The target is a bacterial cyclase, or possibly one domain of it.

Target sequence: MATAIIEHWLEDYDRWLKVYTEHGPARVAAGMAGATVNQDVNDPNHAYVIKKDADLAAFKAFMDNPELKELMQAAGVKDIRVHIIGEGSVHDG

Starting nanobody, numbered sequentially along the chain: QVQLVESGGGSVQAGGSLRLSCAASGNTFSILSMGWFRQAPGKEREGVAALSTIDGETYYADSVKGRFTVSLDNAKNTVYLQMNSLKPEDTALYYCAADNKFSFLKRLDPDDYDYWGQGTQVTVSA

The two are predicted to dock like this:
């Protein structure tokens, strides 16, 4: 299990969000539900999709799906960048 | 972190063929782009061939189109460069590169890649 962070550089956030929302059932079916979507505070078309407790094999299978690639293109995704990091821990403070 | 190890370099006569391999290890789940670059003595590093792990699209420098083929074995995290009809001007140190960024634009710019192998020498004699 890991935290996956997928940066998106978008043509238009609102258009992308509609496609992302409509794709929700496919994320549920793939075990990739429950990610947060966070916009950069200075660039509304730079978004971070953050999935905690990601199964890495499921993540790889989801990302290798040709239908996802077509959806990203249609949604106006210009670039993505993937970070795979360990799960967070909570510390007093 | 990602480690890249190239192999398959060597010396051949003009018109010959070589197949380069690059095995990736470490945090390979974040890799979205892989490519081959080369650097001849006294020249800048230049893009040769690249592919996206997302859409499977391949990209080639004009100087190698029709002669070189890049491919990926996803199960082994290994990218290959099949080099046919080799010419003396193909002589260079060949590098494998990888990155965790994907663009729907072409990816033959070395500045777009964060992970690099050590290189494998290809020498083509007349």
């Amino acid at each position: 299990m890991a935290t996956a962070i997928i940066e998106h550089w978008l043509e238009d956030y609102d258009r992308w969000l509609k496609v992302y929302t409509e794709h929700g059932p496919a994320r549920v079916a793939a075990g990739m539900a429950g990610a947060t979507v966070n916009q950069d505070v200075n660039d509304p078309n730079h978004a971070y999709v953050i999935k905690k407790d990601a199964d890495l094999a499921a993540f790889k299978a989801f990302m290798d799906n040709p239908e996802l690639k077509e959806l990203m293109q249609a949604a106006g995704v210009k670039d993505i960048r993937v970070h795979i990091i360990g799960e967070g821990s909570v510390h007093d403070g | 972190q990602v480690q890249l190890v190239e192999s398959g370099g060597g010396s051949v006569q003009a018109g010959g063929s070589l197949r380069l391999s690059c095995a990736a290890s470490g945090n390979t789940f974040s890799i979205l782009s892989m490519g081959w670059f080369r650097q001849a003595p006294g020249k800048e590093r230049e893009g040769v061939a690249a592919l996206s792990t997302i859409d499977g699209e391949t990209y080639y420098a004009d100087s190698v189109k029709g002669r070189f083929t890049v491919s990926l074995d996803n199960a082994k995290n290994t990218v290959y460069l099949q080099m046919n009809s080799l010419k003396p001007e193909d002589t260079a140190l060949y590098y494998c590169a990888a990155d965790n960024k994907f663009s729907f634009l072409k990816r033959l710019d070395p500045d777009d890649y964060d992970y690099w192998g050590q290189g494998t020498q290809v020498t083509v004699s007349a």

All structures and binding effects here are computed, not measured, and may be mistaken.

## Trial 1: F29->V

The binder's F29, in CDR1, rests against the target's helical residues L56 and K60. With F29->V, the binder is predicted to hold the target just as firmly. Valine touches the target's F59 and I84 instead, apparently trading one hydrophobic contact for another, and the binder's framework N74 gains a hydrogen bond to D64. The starting design remains the incumbent.

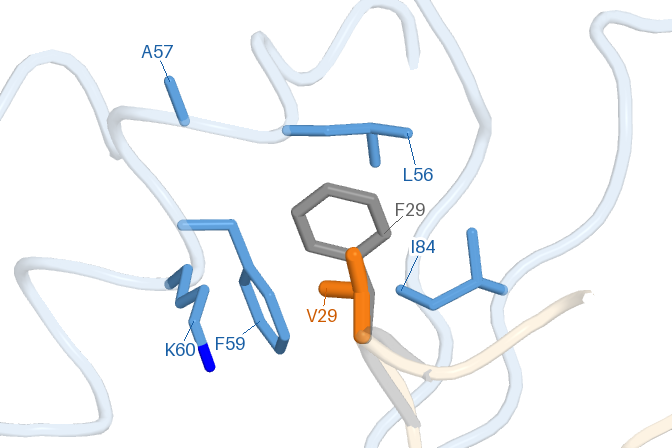
F29->V near target L56, F59, K60 and I84, with the old side chain gray, the new one orange and target residues blue. These views use one predicted model apiece and draw its polar contacts as dashes; the text counts only contacts that most of the models share.

## Trial 2: F104->M

In CDR3, F104 lies against the target's M72, Q73 and V77 and makes a backbone hydrogen bond with K78. Predicted binding strength seems level with the incumbent's, and the change is dropped. Methionine keeps that bond and touches K69, M72 and Q73, suggesting that a long, flexible hydrophobic chain can replace the ring.

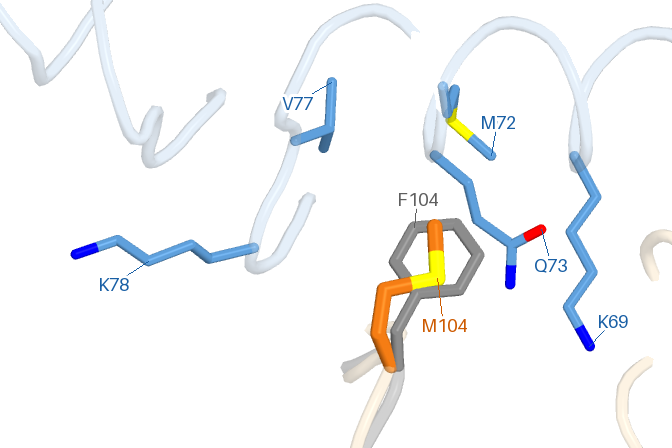
F104->M beside target K69, M72, Q73, V77 and K78.

## Trial 3: I54->W

I54, in CDR2, only grazes the target's M63, K69, M72 and I80. The change is computed to be neutral for binding and is not kept. Tryptophan settles against all of these plus L68, and hydrogen-bonds to the M63 backbone. Losses may offset this: the binder's N74 releases K60, F102 loses side-chain contact with I80, and F104 trades M72 for K78.

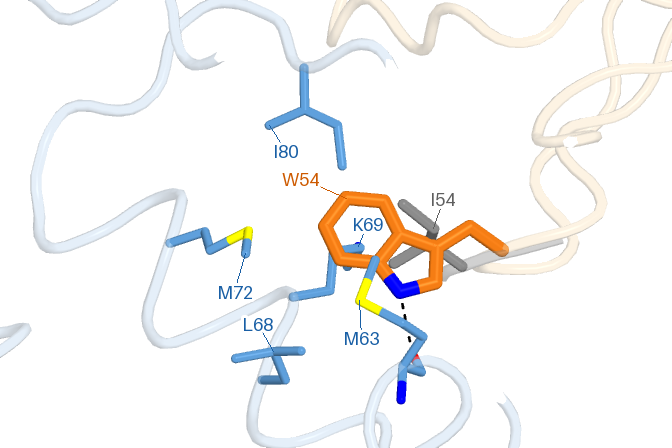
I54->W among target M63, L68, K69, M72 and I80.

## Trial 4: F102->I

F102, in CDR3, meets the target's strand residue I80 through both its side chain and a backbone hydrogen bond. The variant's predicted binding underperforms the incumbent's, and no reliable pose emerges. Isoleucine is also hydrophobic, so its branched shape may be the difficulty, though the contacts do not settle this.

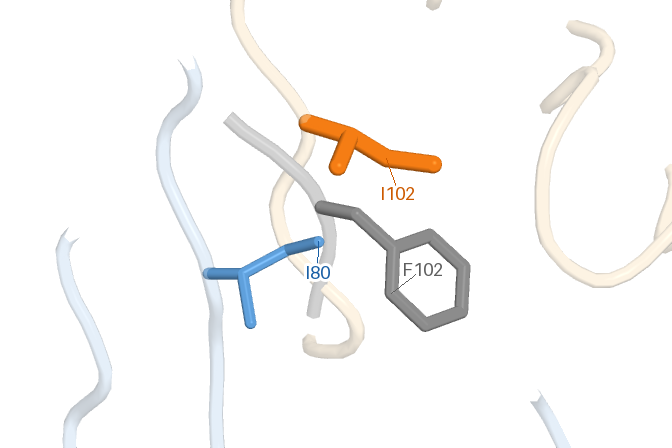
F102->I next to target I80.

## Trial 5: F104->S

Serine replaces the binder's ring that covers target M72, Q73 and V77. With this change, predicted affinity decreases, and the binder cannot be placed with confidence. A small polar side chain probably leaves bare a patch that phenylalanine and methionine can both cover.

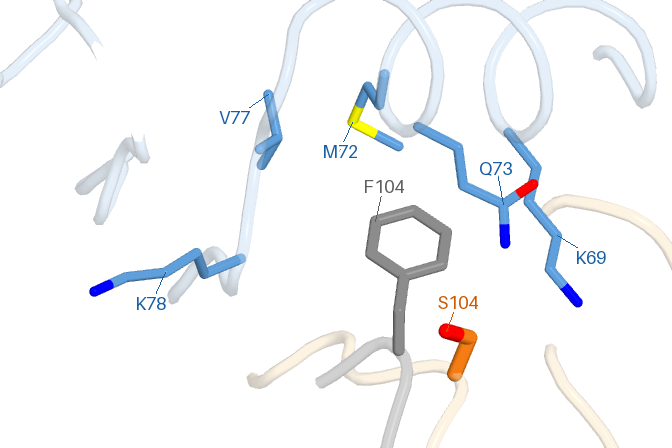
F104->S with target K69, M72, Q73, V77 and K78.

## Trial 6: F104->L

The same ring, against target M72, Q73 and V77, now becomes leucine. The binder is predicted to hold the target less firmly, and its pose is uncertain. Hydrophobicity alone seems insufficient: phenylalanine and methionine reach farther than leucine or serine, which may be what this position requires.

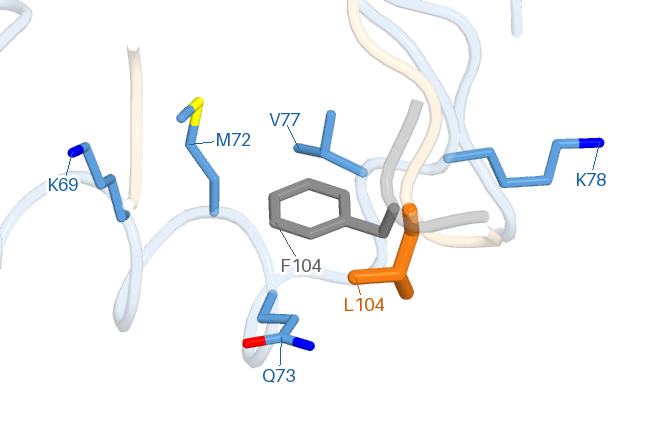
F104->L, laid onto the earlier design's pose, near target K69, M72, Q73, V77 and K78.

## Trial 7: N100->T

N100, in CDR3, touches the target's R81 and V82, hydrogen-bonds to R81, and bonds to the V82 backbone through both its own backbone and its side chain. Predicted binding strength seems lower than the incumbent's. No dependable pose is found, perhaps because threonine's shorter side chain cannot reproduce the amide's hydrogen bonds.

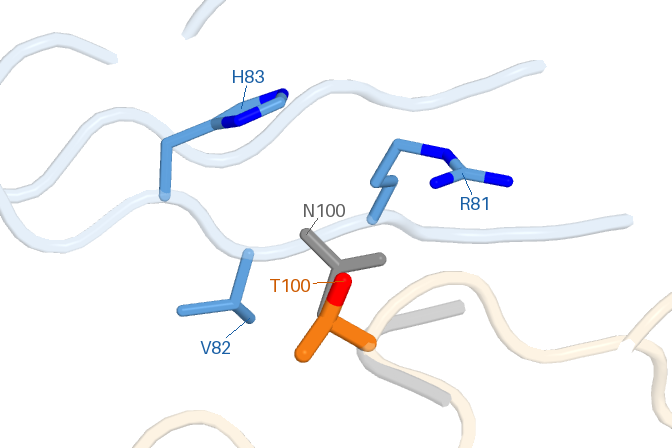
N100->T, laid onto the earlier design's pose, beside target R81, V82 and H83.

## Trial 8: D109->G

D109, in CDR3, has no lasting contact with the target. The change is predicted to help binding, and the variant becomes the incumbent. Glycine makes no steady contact either, but the binder's N74 gains a hydrogen bond to D64 and F102 now touches M72. The effect is presumably indirect, through greater loop freedom or the removal of a negative charge.

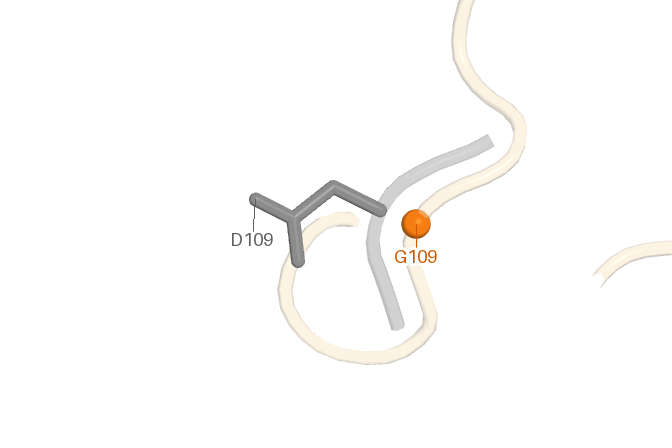
D109->G, with no target residue close enough to draw.

## Trial 9: K101->I

The incumbent's K101, in CDR3, lies along the target's W9, D79 and R81, close to the like charge of R81. The variant's computed binding underperforms the incumbent's. The binder adopts a different pose, with I101 against K69 and M72. Lysine's length and positive charge near D79 may help keep the loop aligned, despite the neighboring arginine.

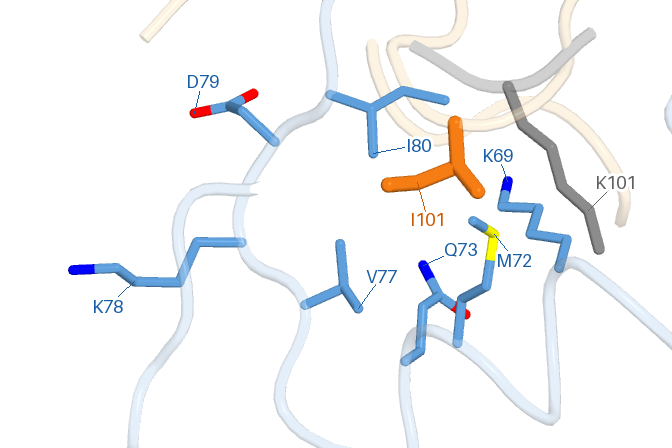
K101->I, with the old binder laid onto the new pose, near target K69, M72 and V77 through I80.

## Trial 10: D55->N

D55, in CDR2, touches the target's K69 and forms a salt bridge with it. With asparagine here, affinity is expected to decrease. N55 still touches K69, as F102 now does, but the salt bridge is gone. The binder's N74 also loses its bonds to K60 and D64, and K101 leaves W9. Since the shapes are so similar, the lost charge is the likely cause.

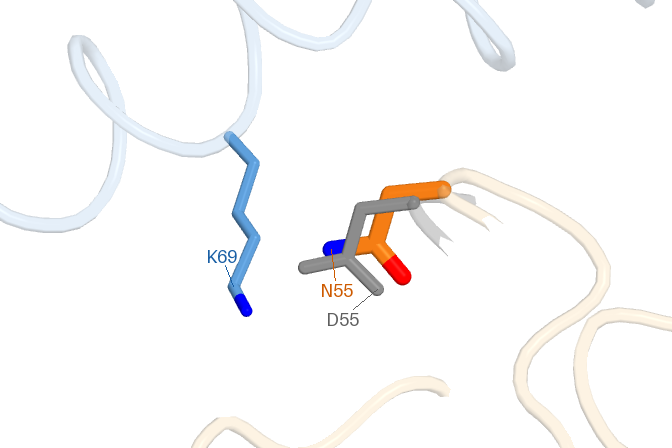
D55->N beside target K69.

## Trial 11: F29->V

The binder's F29 still rests against target L56 and K60, now in a design carrying G109. With F29->V, the binder is predicted to hold the target more firmly, and this becomes the incumbent. Valine again moves to F59 and I84. Those contacts match trial 1 and so do not explain the different outcome; the benefit may depend on G109.

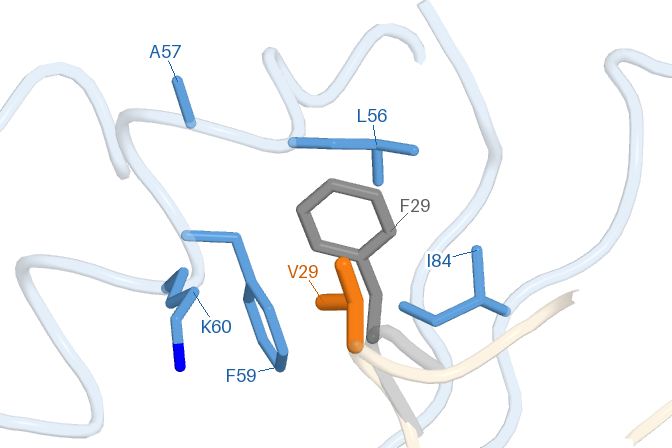
F29->V near target L56, F59, K60 and I84.

## Trial 12: M34->T/I54->W

M34, in CDR1, makes no steady target contact, while I54 touches the target's M72 and I80. Predicted binding strength seems higher than the incumbent's, and both changes are carried forward.

T34 also stays out of contact. W54 lies against M63, L68, K69, M72 and I80 and bonds to the M63 backbone, while the binder's F104 and L105 gain contact with K78. The binder's E57 loses its salt bridge to K69, K101 leaves W9, and F102 loses side-chain contact with I80. This trial alone cannot assign credit to either change.

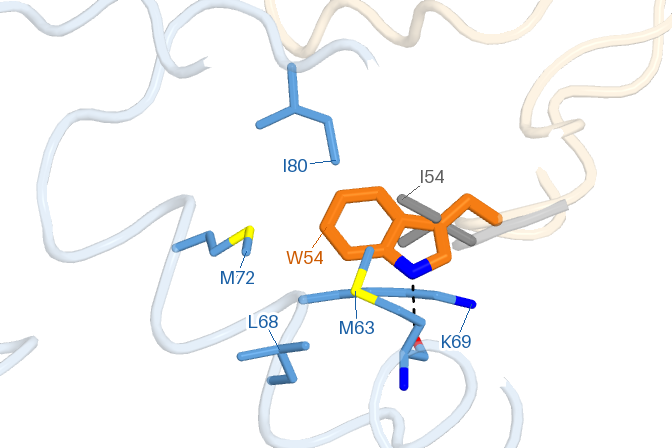
I54->W among target M63, L68, K69, M72 and I80.

## Trial 13: S103->H

S103, in CDR3, hydrogen-bonds to the target's D79. The change is predicted to hurt binding severely, leaving no credible pose. Histidine can form hydrogen bonds too, but its ring is probably too bulky where the loop runs close to the target's strand.

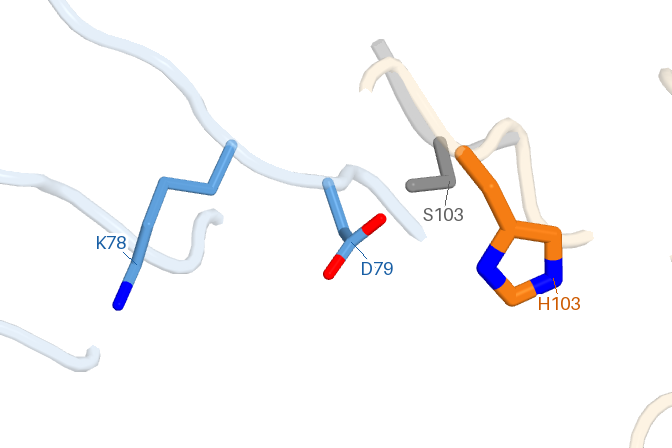
S103->H next to target K78 and D79.

## Trial 14: W54->I

This reverts the binder's W54, which touches target M63, L68, K69, M72 and I80 and bonds to the M63 backbone. The variant's predicted binding outperforms the incumbent's, and it takes over.

Isoleucine touches only I80, and F104 loses side-chain contact with K78. However, the E57 salt bridge to K69 returns, as does K101's contact with W9, so tryptophan may have been displacing useful interactions. This design differs from trial 11's only by M34->T, which isolates that change as beneficial, presumably through an indirect effect on the binder's loops.

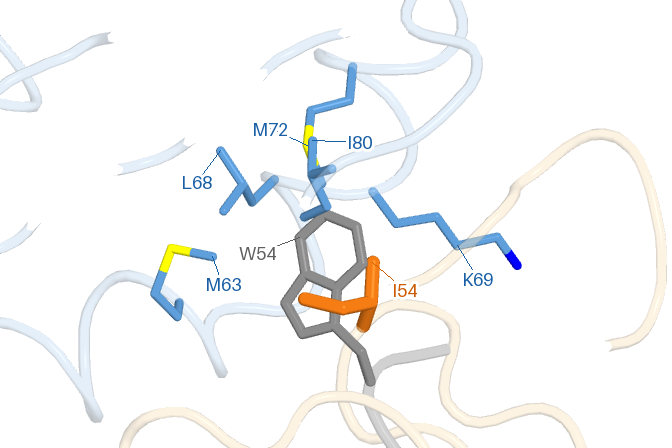
W54->I among target M63, L68, K69, M72 and I80.

## Trial 15: K101->E/F104->L

The binder's K101 touches target W9, D79 and R81, now with a salt bridge to D79. F104 covers M72, Q73 and V77 and bonds to the K78 backbone. With both replaced, predicted affinity decreases sharply, and no trustworthy pose remains. Glutamate could repel D79, but leucine was already unfavorable in trial 6, so their shares of the loss are unclear.

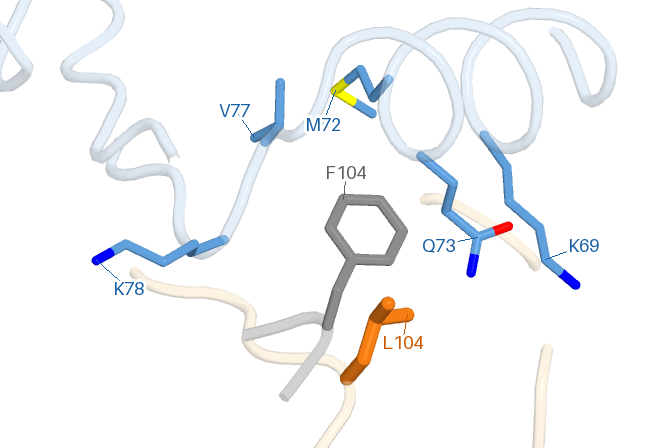
F104->L, laid onto the earlier design's pose, near target K69, M72, Q73, V77 and K78.

## Trial 16: N100->Y

The incumbent's N100 touches target R81 and bonds to the V82 backbone through its side chain and main chain. With N100->Y, the binder is predicted to hold the target far less firmly, and its placement is uncertain. Both shorter threonine and larger tyrosine fare worse, suggesting that asparagine's amide has a particular fit here.

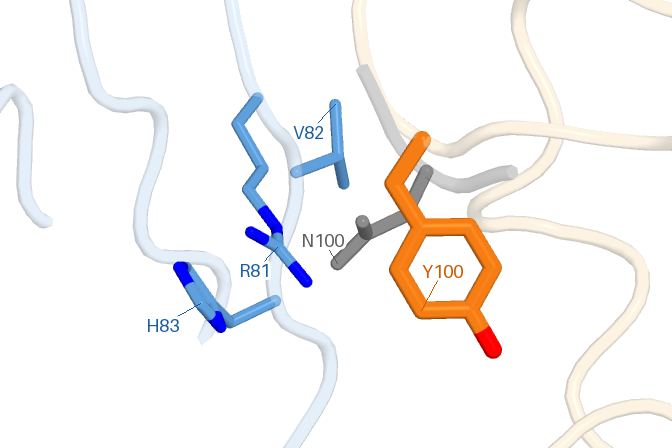
N100->Y beside target R81, V82 and H83.

## The resulting design

The best design overall comes from trial 14 and carries F29->V/M34->T/D109->G. It is predicted to bind far better than the start, with a confidently modelled interface.

Final sequence: QVQLVESGGGSVQAGGSLRLSCAASGNTVSILSTGWFRQAPGKEREGVAALSTIDGETYYADSVKGRFTVSLDNAKNTVYLQMNSLKPEDTALYYCAADNKFSFLKRLGPDDYDYWGQGTQVTVSA

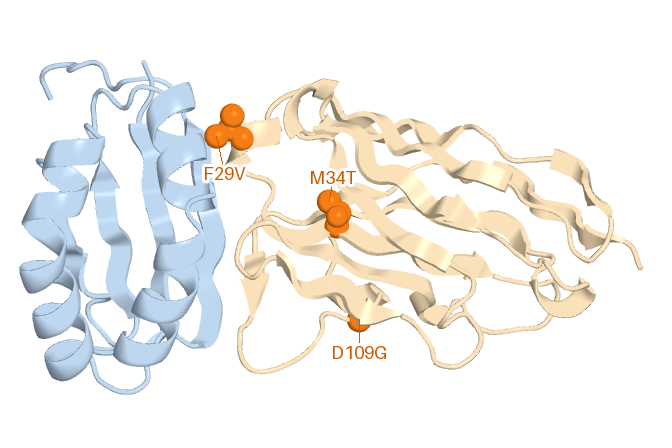
The final complex, with the target pale blue, the binder pale orange and side chains that differ from the start as orange spheres.

## What this target wants

The predictions favor a CDR3 that runs along the target's strand, with binder N100, F102 and F104 making backbone hydrogen bonds to V82, I80 and K78. They prefer an amide at 100, a long positive side chain at 101 and a small hydroxyl at 103 (both meeting target D79), and phenylalanine over isoleucine at 102. Position 104 appears to need a far-reaching hydrophobic group, phenylalanine or methionine, against target M72 and Q73.

Around this core, they favor acidic binder residues near target K69, at 55 and 57, and compact hydrophobic ones at 29, against F59 and I84, and at 54, against I80. The binder's N27, S30, L32, N74 and L105 add contacts but were never varied. T34 and G109 seem to help without touching the target.

The predictions disfavor bulk at 100 or 103, shorter side chains at 100 or 104, and loss of charge at 55 or 101. Tryptophan at 54 shows that touching more of the target need not improve predicted binding.